Student: Which surface of the target does this nanobody cover?

Tutor: A loop near the N-terminus of a bacterial nucleoside 2-deoxyribosyltransferase, plus a neighboring helix and nearby loops. Every structure and binding effect here is computed, not measured.

Student: The target sequence is: MAEVIKAPEKVQWSNKKSIFLAGTIDNGQGIDWQSSVEQALSDLDITIFNPRRDDWDASWEQSIENPQFREQVEWELDHLDSSTLILMYFAPGSKSPVTLLEFGLHAVRDNLILVCEKGYWRRGNVEVVAARYGLPLYETLDHGLEIVREKLLVVNSDDKIAEPEKTDEENETDDNDGETQEA

The starting nanobody is: QVQLQESGGGSVQAGGSLTLSCAASGYTISKYSFGWFRQAPGKENEGVAAIISRIGRTTYADSVKGRFTISRDNAKDTVYLRMNSLKPEDTAIYYCASSKRPARNPVDFDYWGQGTQVTVSS

Here is the predicted structure of the unmutated complex.
């Protein structure tokens, strides 16, 4: 069963794969998509890091000198840097400027699952950046979740990351550095 | 072709100190995450300390906080684990591991060393 850890709770070390839920947070105005993802992944033996918290105080000064704000931001950065996967969701009708910043920090990684629905405020920018960096862009949360499940289940077996049985694969890129002519 | 080789293990009395080294051949180590993990007989692999790539932020298991320090020396391509105030329960094989991406938990590390034994006598 999945374990949900919400900001700013301390992270314990684990032998489980994990996923960070990056994306639109709008207390009081939007659908709580994070809860829907938690439910959809609840059967997996993983850790879900959810930055959405009910005790966030919107009156806090948002500066490095406010320890509550700084604690939250550092928690988010730590889990963006340490989770097995990042699910990044841009909801229709949202601005999510912090999510755009996080997208720029992580767009070059191979562990980002990018969902950007039609109607997102800057969808065009997200599309162009995703294309430039070879990132698949999924248009619905349900589709992104299918991809998340595929990656967590396959990587969960360790036969992709550990020392694979090196018997059937000479498909390295070595054959393209050949001494041939390559123009 | 990245390679990790641990050294510095051995036997020590409780209360003593050891420093483990992990030589990281084939790396630009500032771009990698590194971790120290340990496995005691009959137990699962346990995270001890990690340096998460990019900003070099460190994290520790609660059981070693204040006693162990992970560090790296980019000029020597070496990662260290300084272990102070050692206890018999610190006895284990210690492994160095690395990942091209930010990582902390053992499942997220791509490359592993062979391990070095640390034995702490009471």
């Amino acid at each position: 069963m999945a374990e949900v850890i919400k900001a700013p709770e301390k992270v314990q070390w684990s032998n489980k794969k994990s996923i960070f839920l990056a994306g639109t947070i709008d207390n009081g105005q939007g659908i709580d998509w994070q809860s829907s993802v938690e439910q959809a992944l609840s059967d997996l033996d993983i850790t879900i890091f959810n930055p959405r918290r009910d005790d966030w105080d919107a009156s806090w000064e948002q500066s490095i000198e406010n320890p509550q704000f700084r604690e939250q931001v550092e928690w988010e950065l730590d889990h963006l840097d340490s989770s097995t996967l990042i699910l990044m969701y841009f909801a229709p009708g949202s601005k999510s400027p912090v999510t755009l910043l996080e997208f720029g920090l992580h767009a070059v990684r191979d562990n980002l699952i990018l969902v950007c629905e039609k109607g997102y405020w800057r969808r065009g920018n997200v599309e162009v950046v995703a294309a430039r960096y070879g990132l698949p862009l999924y248009e619905t949360l349900d589709h992104g979740l299918e991809i998340v499940r595929e990656k967590l289940l396959v990587v969960n077996s360790d036969d992709k990351i550990a020392e694979p049985e090196k018997t059937d694969e000479e498909n390295e890129t070595d054959d393209n550095d050949g001494e041939t002519q390559e123009a | 072709q990245v390679q990790l080789q641990e050294s510095g293990g051995g036997s020590v009395q409780a209360g003593g100190s050891l420093t483990l080294s992990c030589a990281a051949s084939g790396y630009t180590i500032s771009k990698y995450s590194f971790g120290w993990f340990r496995q005691a007989p009959g137990k699962e692999n346990e995270g001890v300390a990690a340096i998460i790539s990019r900003i070099g932020r460190t994290t520790y298991a609660d059981s070693v906080k204040g006693r162990f320090t992970i560090s790296r020396d980019n000029a020597k391509d070496t990662v260290y684990l300084r272990m102070n105030s050692l206890k018999p329960e610190d006895t284990a094989i210690y492994y160095c591991a690395s990942s091209k991406r930010p990582a902390r938990n053992p499942v997220d590390f791509d490359y592993w060393g062979q391990g070095t034994q640390v034995t702490v006598s009471s």

Numbering is sequential along each chain, and residues are the binder's unless we say "target". R57 in CDR2 forms a salt bridge with target D78. In CDR3, P102 rests against target D81 and R109, while F109 has no stable contact. Which binds more strongly, R57Y/P102S/F109I or the template, our best design so far?

Tutor: The template, by a wide predicted margin. The variant has no reliable placement. Losing the salt bridge may matter, but the three mutations cannot be separated.

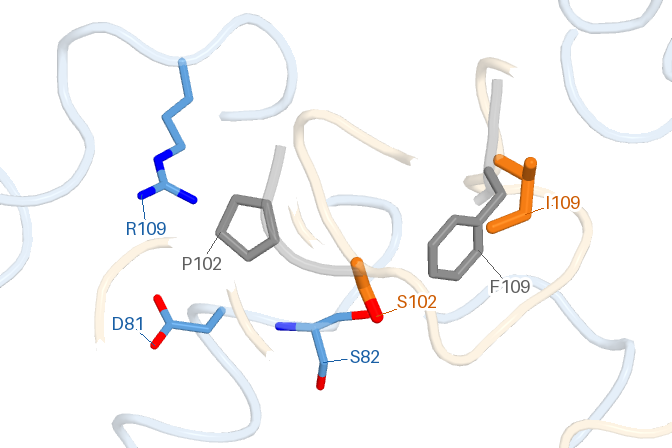
P102S and F109I near target D81, S82 and R109, with old side chains gray, new ones orange and target residues blue. Each close-up shows one of several predicted models, with close polar atoms joined by dashes; the discussion ignores those that don't recur across predictions.

Student: T59 in CDR2 touches target W13. In CDR3, R104 touches target V11 and W13 and hydrogen-bonds to the target Q12 backbone, while P106 touches target N15. Does T59V/R104M/P106A improve, impair or maintain binding?

Tutor: It is predicted to improve binding and becomes the template. V59 keeps target W13, M104 lies against target V11, W13 and S82, and A106 has no lasting contact. The pose shifts, and R57 presses against target D78 and adds a salt bridge to target D81. Nonpolar side chains plausibly suit the tryptophan, though no mutation earns individual credit.

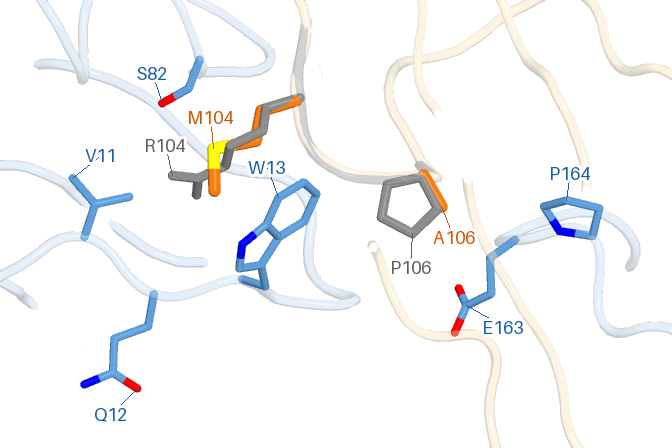
R104M and P106A, with target residues including V11, Q12, W13 and S82.

Student: V59 touches target W13, and D108 in CDR3 hydrogen-bonds to target T84. Should V59T/D108S go into affinity maturation?

Tutor: No, it seems to undermine predicted binding severely, leaving the pose uncertain. Threonine is compatible with the starting pose, so suspicion falls more on serine, which may not reach target T84.

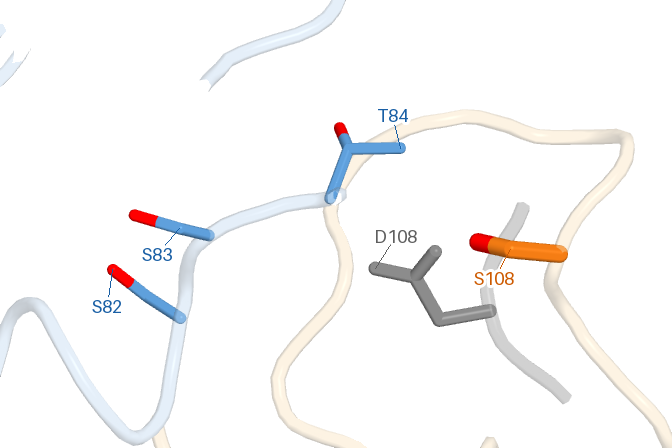
D108S beside target S82, S83 and T84.

Student: V59 meets target W13, P102 target D81 and R109, and M104 target V11, W13 and S82. Is V59T/P102W/M104P an upgrade?

Tutor: No, a large predicted downgrade, without a trustworthy pose. Tryptophan might crowd the interface, while proline removes methionine's reach and constrains the loop.

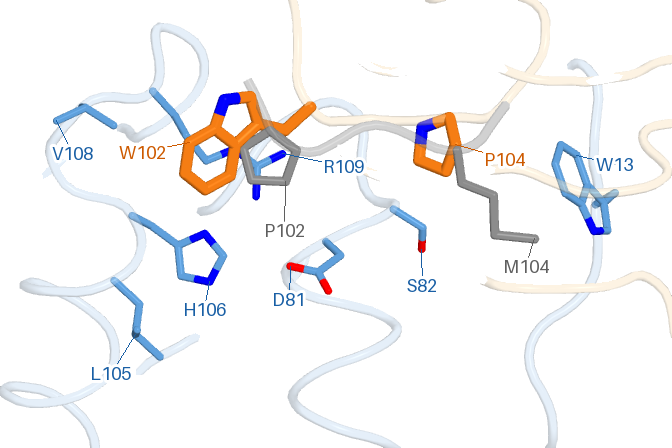
P102W and M104P, with target residues including W13, D81, S82 and R109.

Student: S99 in CDR3 has no regular target partner. Imagine changing only that, with S99V. How would affinity compare?

Tutor: Predicted affinity is higher, making this the template. V99 has no partner either, and the pose shifts, bringing R101 near the similarly charged target R109. These contacts don't explain the gain.

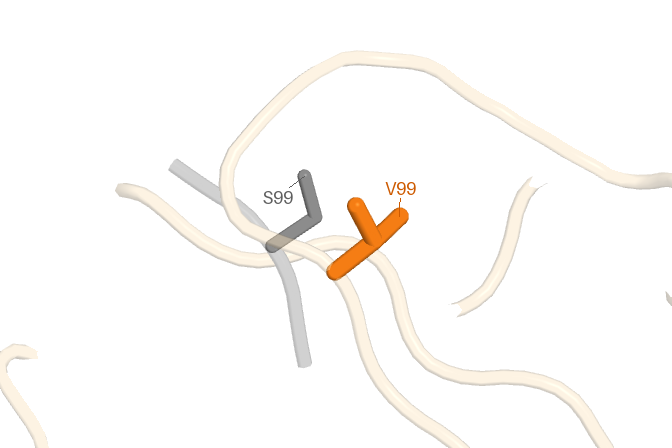
S99V, with no target residue close enough to draw.

Student: Neither I55 in CDR2 nor F109 consistently touches the target. Which binds more strongly, I55T/F109Y or the template?

Tutor: The variant appears stronger in the prediction and becomes the template. T55 stays unengaged, and Y109 grazes target K160. As the pose adjusts, the Y60 backbone regains a hydrogen bond to target W13, M104 regains target V11, and R101 leaves target R109. The benefit may therefore be indirect, from either mutation or both.

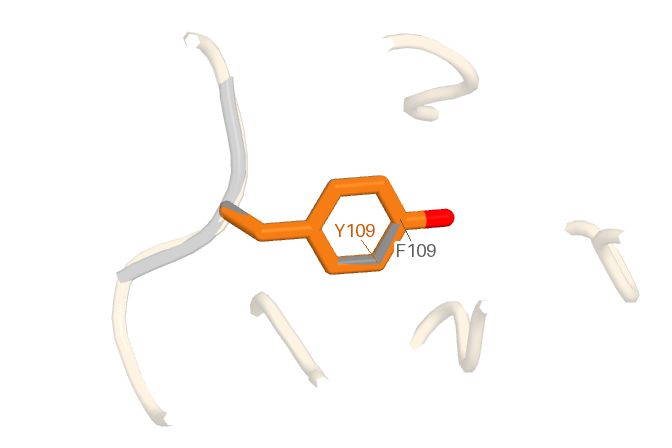
F109Y, with no target residue near enough to show.

Student: P102 sits against target D81 and R109, and D108 hydrogen-bonds to target T84. What is your estimate for P102Y/D108L?

Tutor: It likely impairs binding greatly, and no convincing complex is predicted. Leucine's side chain cannot make that hydrogen bond, and tyrosine may be too bulky for proline's place.

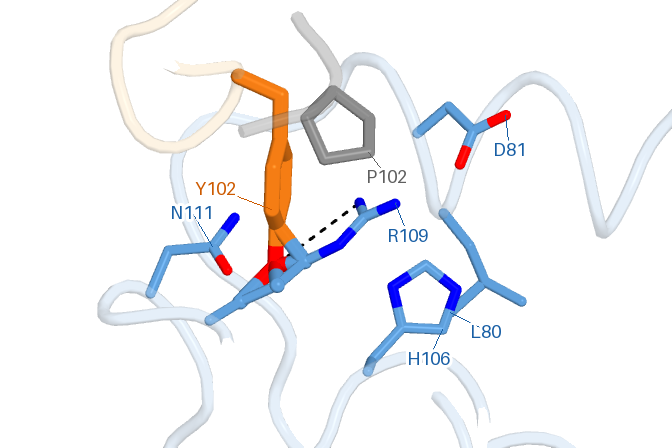
P102Y, with target residues including D81, H106 and R109.

Student: Y109 only brushes target K160. Should Y109N go into affinity maturation?

Tutor: No, predicted binding falls sharply and the placement becomes unreliable. So faint a contact hardly explains that. Perhaps the aromatic ring supports the shape of CDR3.

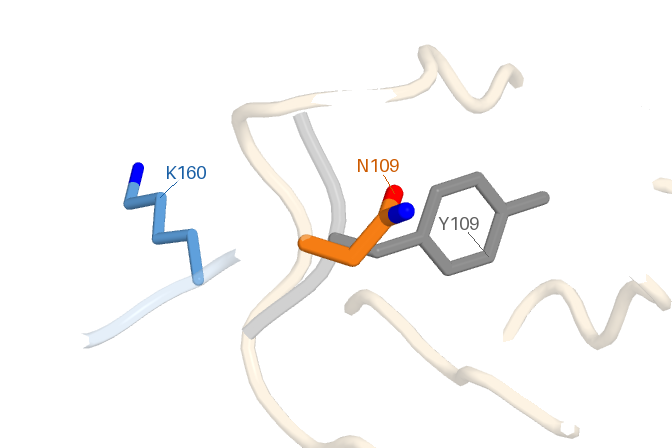
Y109N near target K160.

Student: K100 in CDR3 has no persistent target contact. Is K100R an upgrade?

Tutor: More of a predicted sidegrade, so the template stays. The pose moves and R100 just reaches target D174. Keeping the charge at a peripheral position probably changes little.

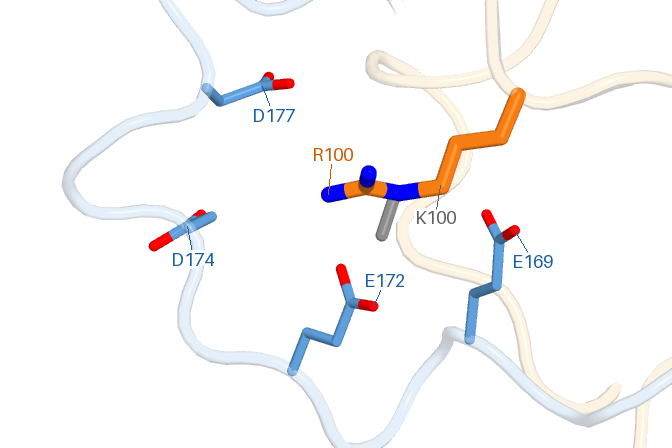
K100R with target E169, E172, D174 and D177.

Student: R57 pairs with target D78 and D81. In CDR3, A103 shares a backbone-to-backbone hydrogen bond with target D81, and Y111 lacks a stable contact. How would affinity compare with R57K/A103Y/Y111H?

Tutor: It is expected to be far lower, with no dependable pose. Lysine may not span both acidic residues as arginine does, or tyrosine may crowd the close backbone approach.

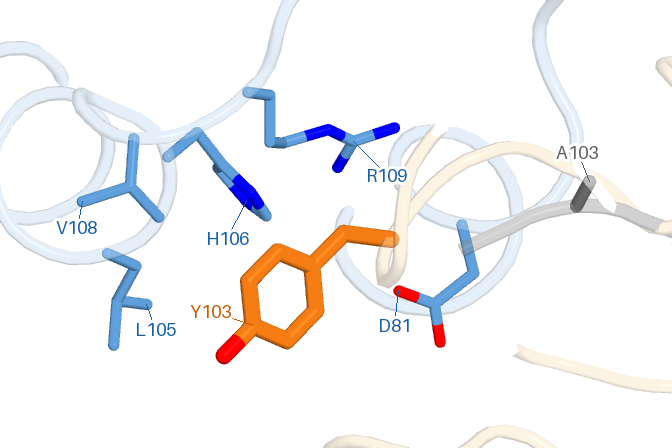
A103Y, with target residues including D81, L105 and R109.

Student: V59 touches target W13, P102 touches target D81 and R109, and N105 in CDR3 hydrogen-bonds to the target S14 backbone. Which binds more strongly, V59L/P102E/N105Q or the template?

Tutor: The template is predicted to be far stronger, and the variant's position is unresolved. Glutamate could repel target D81, and glutamine's extra length could misplace the hydrogen bond.

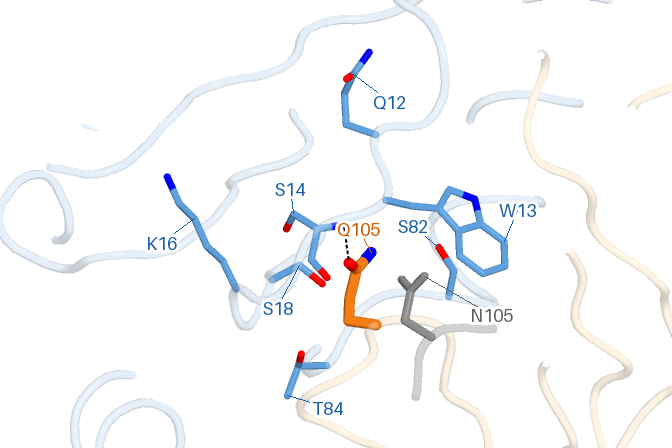
N105Q, with target residues including W13, S14 and T84.

Student: R57 bridges to target D78 and D81, and N105 bonds to target S14. Does R57K/N105D improve, impair or maintain binding?

Tutor: It likely impairs binding badly, with no clear pose computed. The swaps look conservative, but aspartate lacks asparagine's hydrogen-bond donor, and lysine lacks arginine's broad, flat charged group. Either loss could matter.

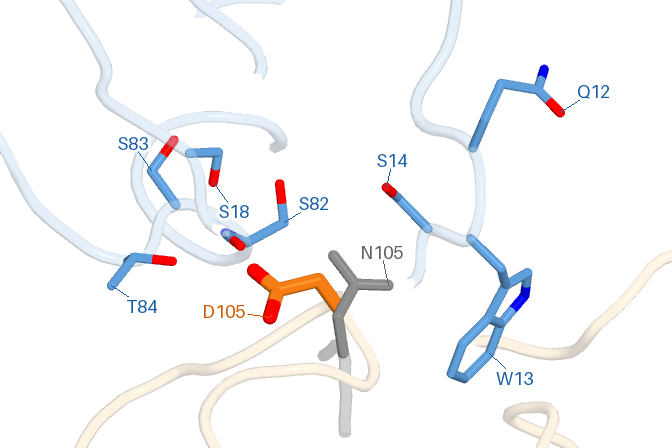
N105D, with target residues including W13, S14 and S82.

Student: The binder's D110 in CDR3 forms a salt bridge with target K160, while Y111 has no firm contact. Should D110N/Y111N go into affinity maturation?

Tutor: It's optional: predicted binding seems unaffected, and the template is retained. In a shifted pose, the binder's N110 skims target A162 and its N111 remains unengaged. That salt bridge appears dispensable.

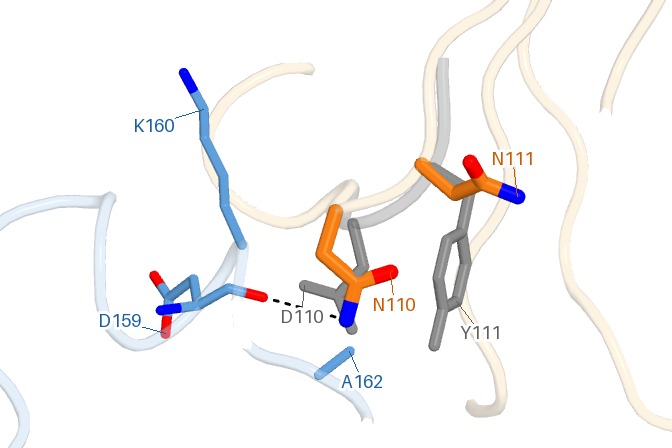
D110N and Y111N near target D159, K160 and A162.

Student: R54 in CDR2 grazes target V108, and R57 pairs with target D78 and D81. Is R54I/R57N an upgrade?

Tutor: No, a predicted downgrade. I54 finds no partner, and N57 only brushes target D81. The pose shifts, and R101 loses a salt bridge to target D110. Removing the positive charge facing the acidic helix is a likely cause.

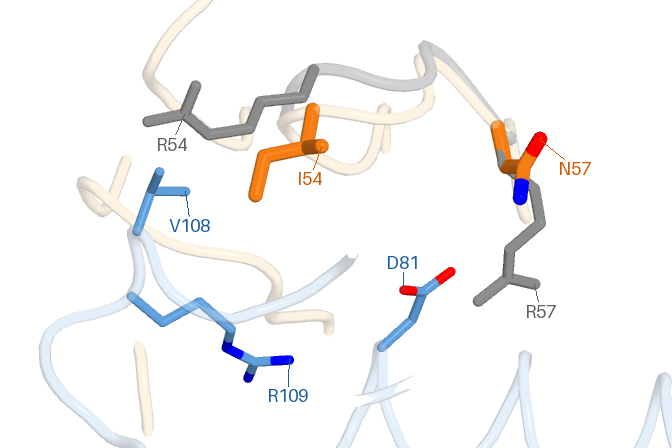
R57N and R54I near target D81, V108 and R109.

Student: R101 in CDR3 pairs with target D110 and touches target N111, N105 bonds to target S14, and Y111 is unengaged. Imagine R101N/N105V/Y111G. How would affinity compare?

Tutor: Modelled affinity is much lower. N101 still touches target N111 but only hydrogen-bonds to target D110, and V105 moves onto target N15 and K16. In the altered pose, F37 and A50 meet target W13, while R54 nears the positive target R109. Hydrogen bonds from E44, Y60 and A103 to target N15, W13 and D81, respectively, disappear. The new packing apparently cannot replace the lost polar contacts.

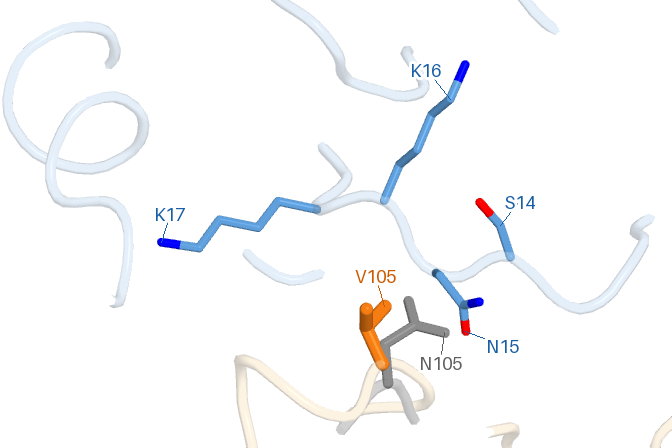
N105V beside target S14, N15, K16 and K17.

Student: Y109 lightly contacts target K160. Which binds more strongly, Y109G or the template?

Tutor: The predictions strongly favor the template and cannot place the variant reliably. Phenylalanine and tyrosine both allow a pose, whereas asparagine and glycine do not, suggesting a structural role for the ring.

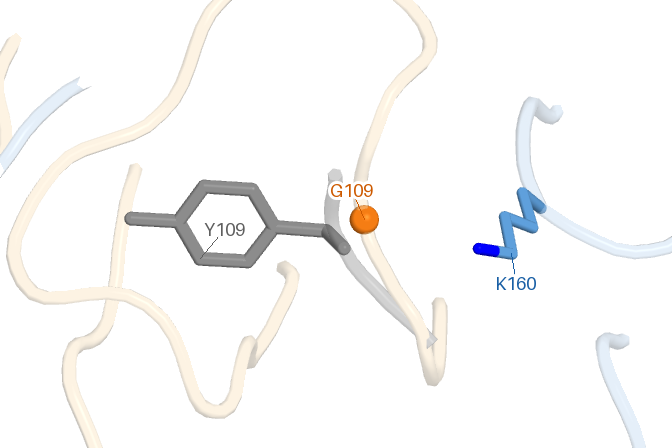
Y109G near target K160.

Student: R54 skims target V108, R57 bridges to target D78 and D81, and D108 bonds to target T84. What is your estimate for R54N/R57I/D108T?

Tutor: A large impairment is predicted, with no credible pose. Isoleucine cannot form salt bridges, and threonine may not reproduce aspartate's hydrogen bond, though their shares of the loss are unknown.

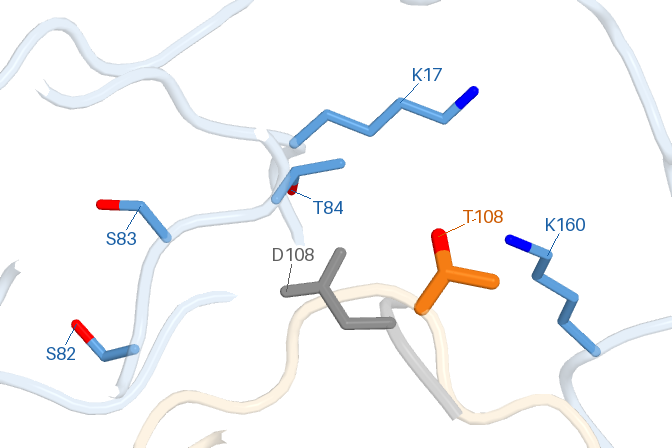
D108T, with target residues including K17, T84 and K160.

Student: R54 has just that marginal contact with target V108. Should R54Y go into affinity maturation?

Tutor: It's optional, since computed binding is about the same, and the template stands. The pose shifts and Y54 holds no contact, suggesting that this arginine contributes little.

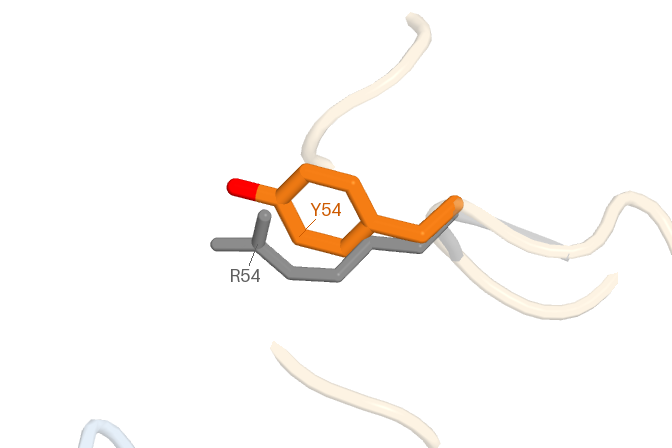
R54Y, with no target residue close enough to draw.

Student: Which design is best overall?

Tutor: The one carrying I55T, T59V, S99V, R104M, P106A and F109Y. It is predicted to bind far better than the start, with a confidently modelled interface.

Its sequence is: QVQLQESGGGSVQAGGSLTLSCAASGYTISKYSFGWFRQAPGKENEGVAAIISRTGRTVYADSVKGRFTISRDNAKDTVYLRMNSLKPEDTAIYYCASVKRPAMNAVDYDYWGQGTQVTVSS

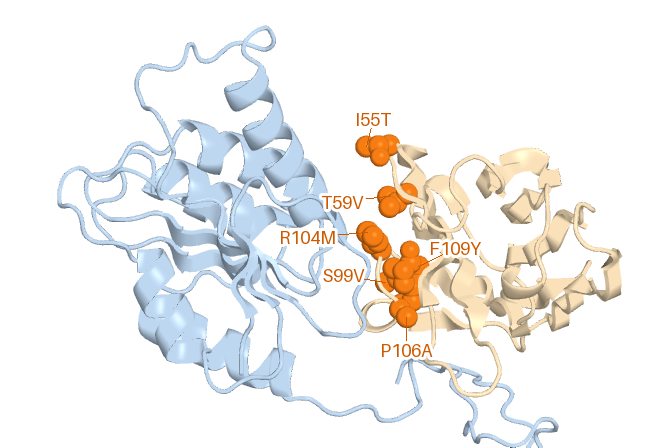
The final complex, with the target pale blue, the binder pale orange and side chains that differ from the start as orange spheres.

Student: What does this target want from a binder?

Tutor: The predictions favor nonpolar V59 and M104 around target W13, R57 against target D78 and D81, and R101 against target D110. They favor compact P102 and A103 beside target D81, with N105 and D108 hydrogen-bonding to target S14 and T84, respectively. These preferences are inferred from combined mutations. Single mutations support valine at 99 and an aromatic ring at 109, although neither makes much contact.

Positions 54, 100, 110 and 111 tolerate some change without predicted gain. The predictions argue against replacing R57, adding bulk at 102 or 103, disturbing the hydrogen bonds at 105 and 108, or removing the ring at 109.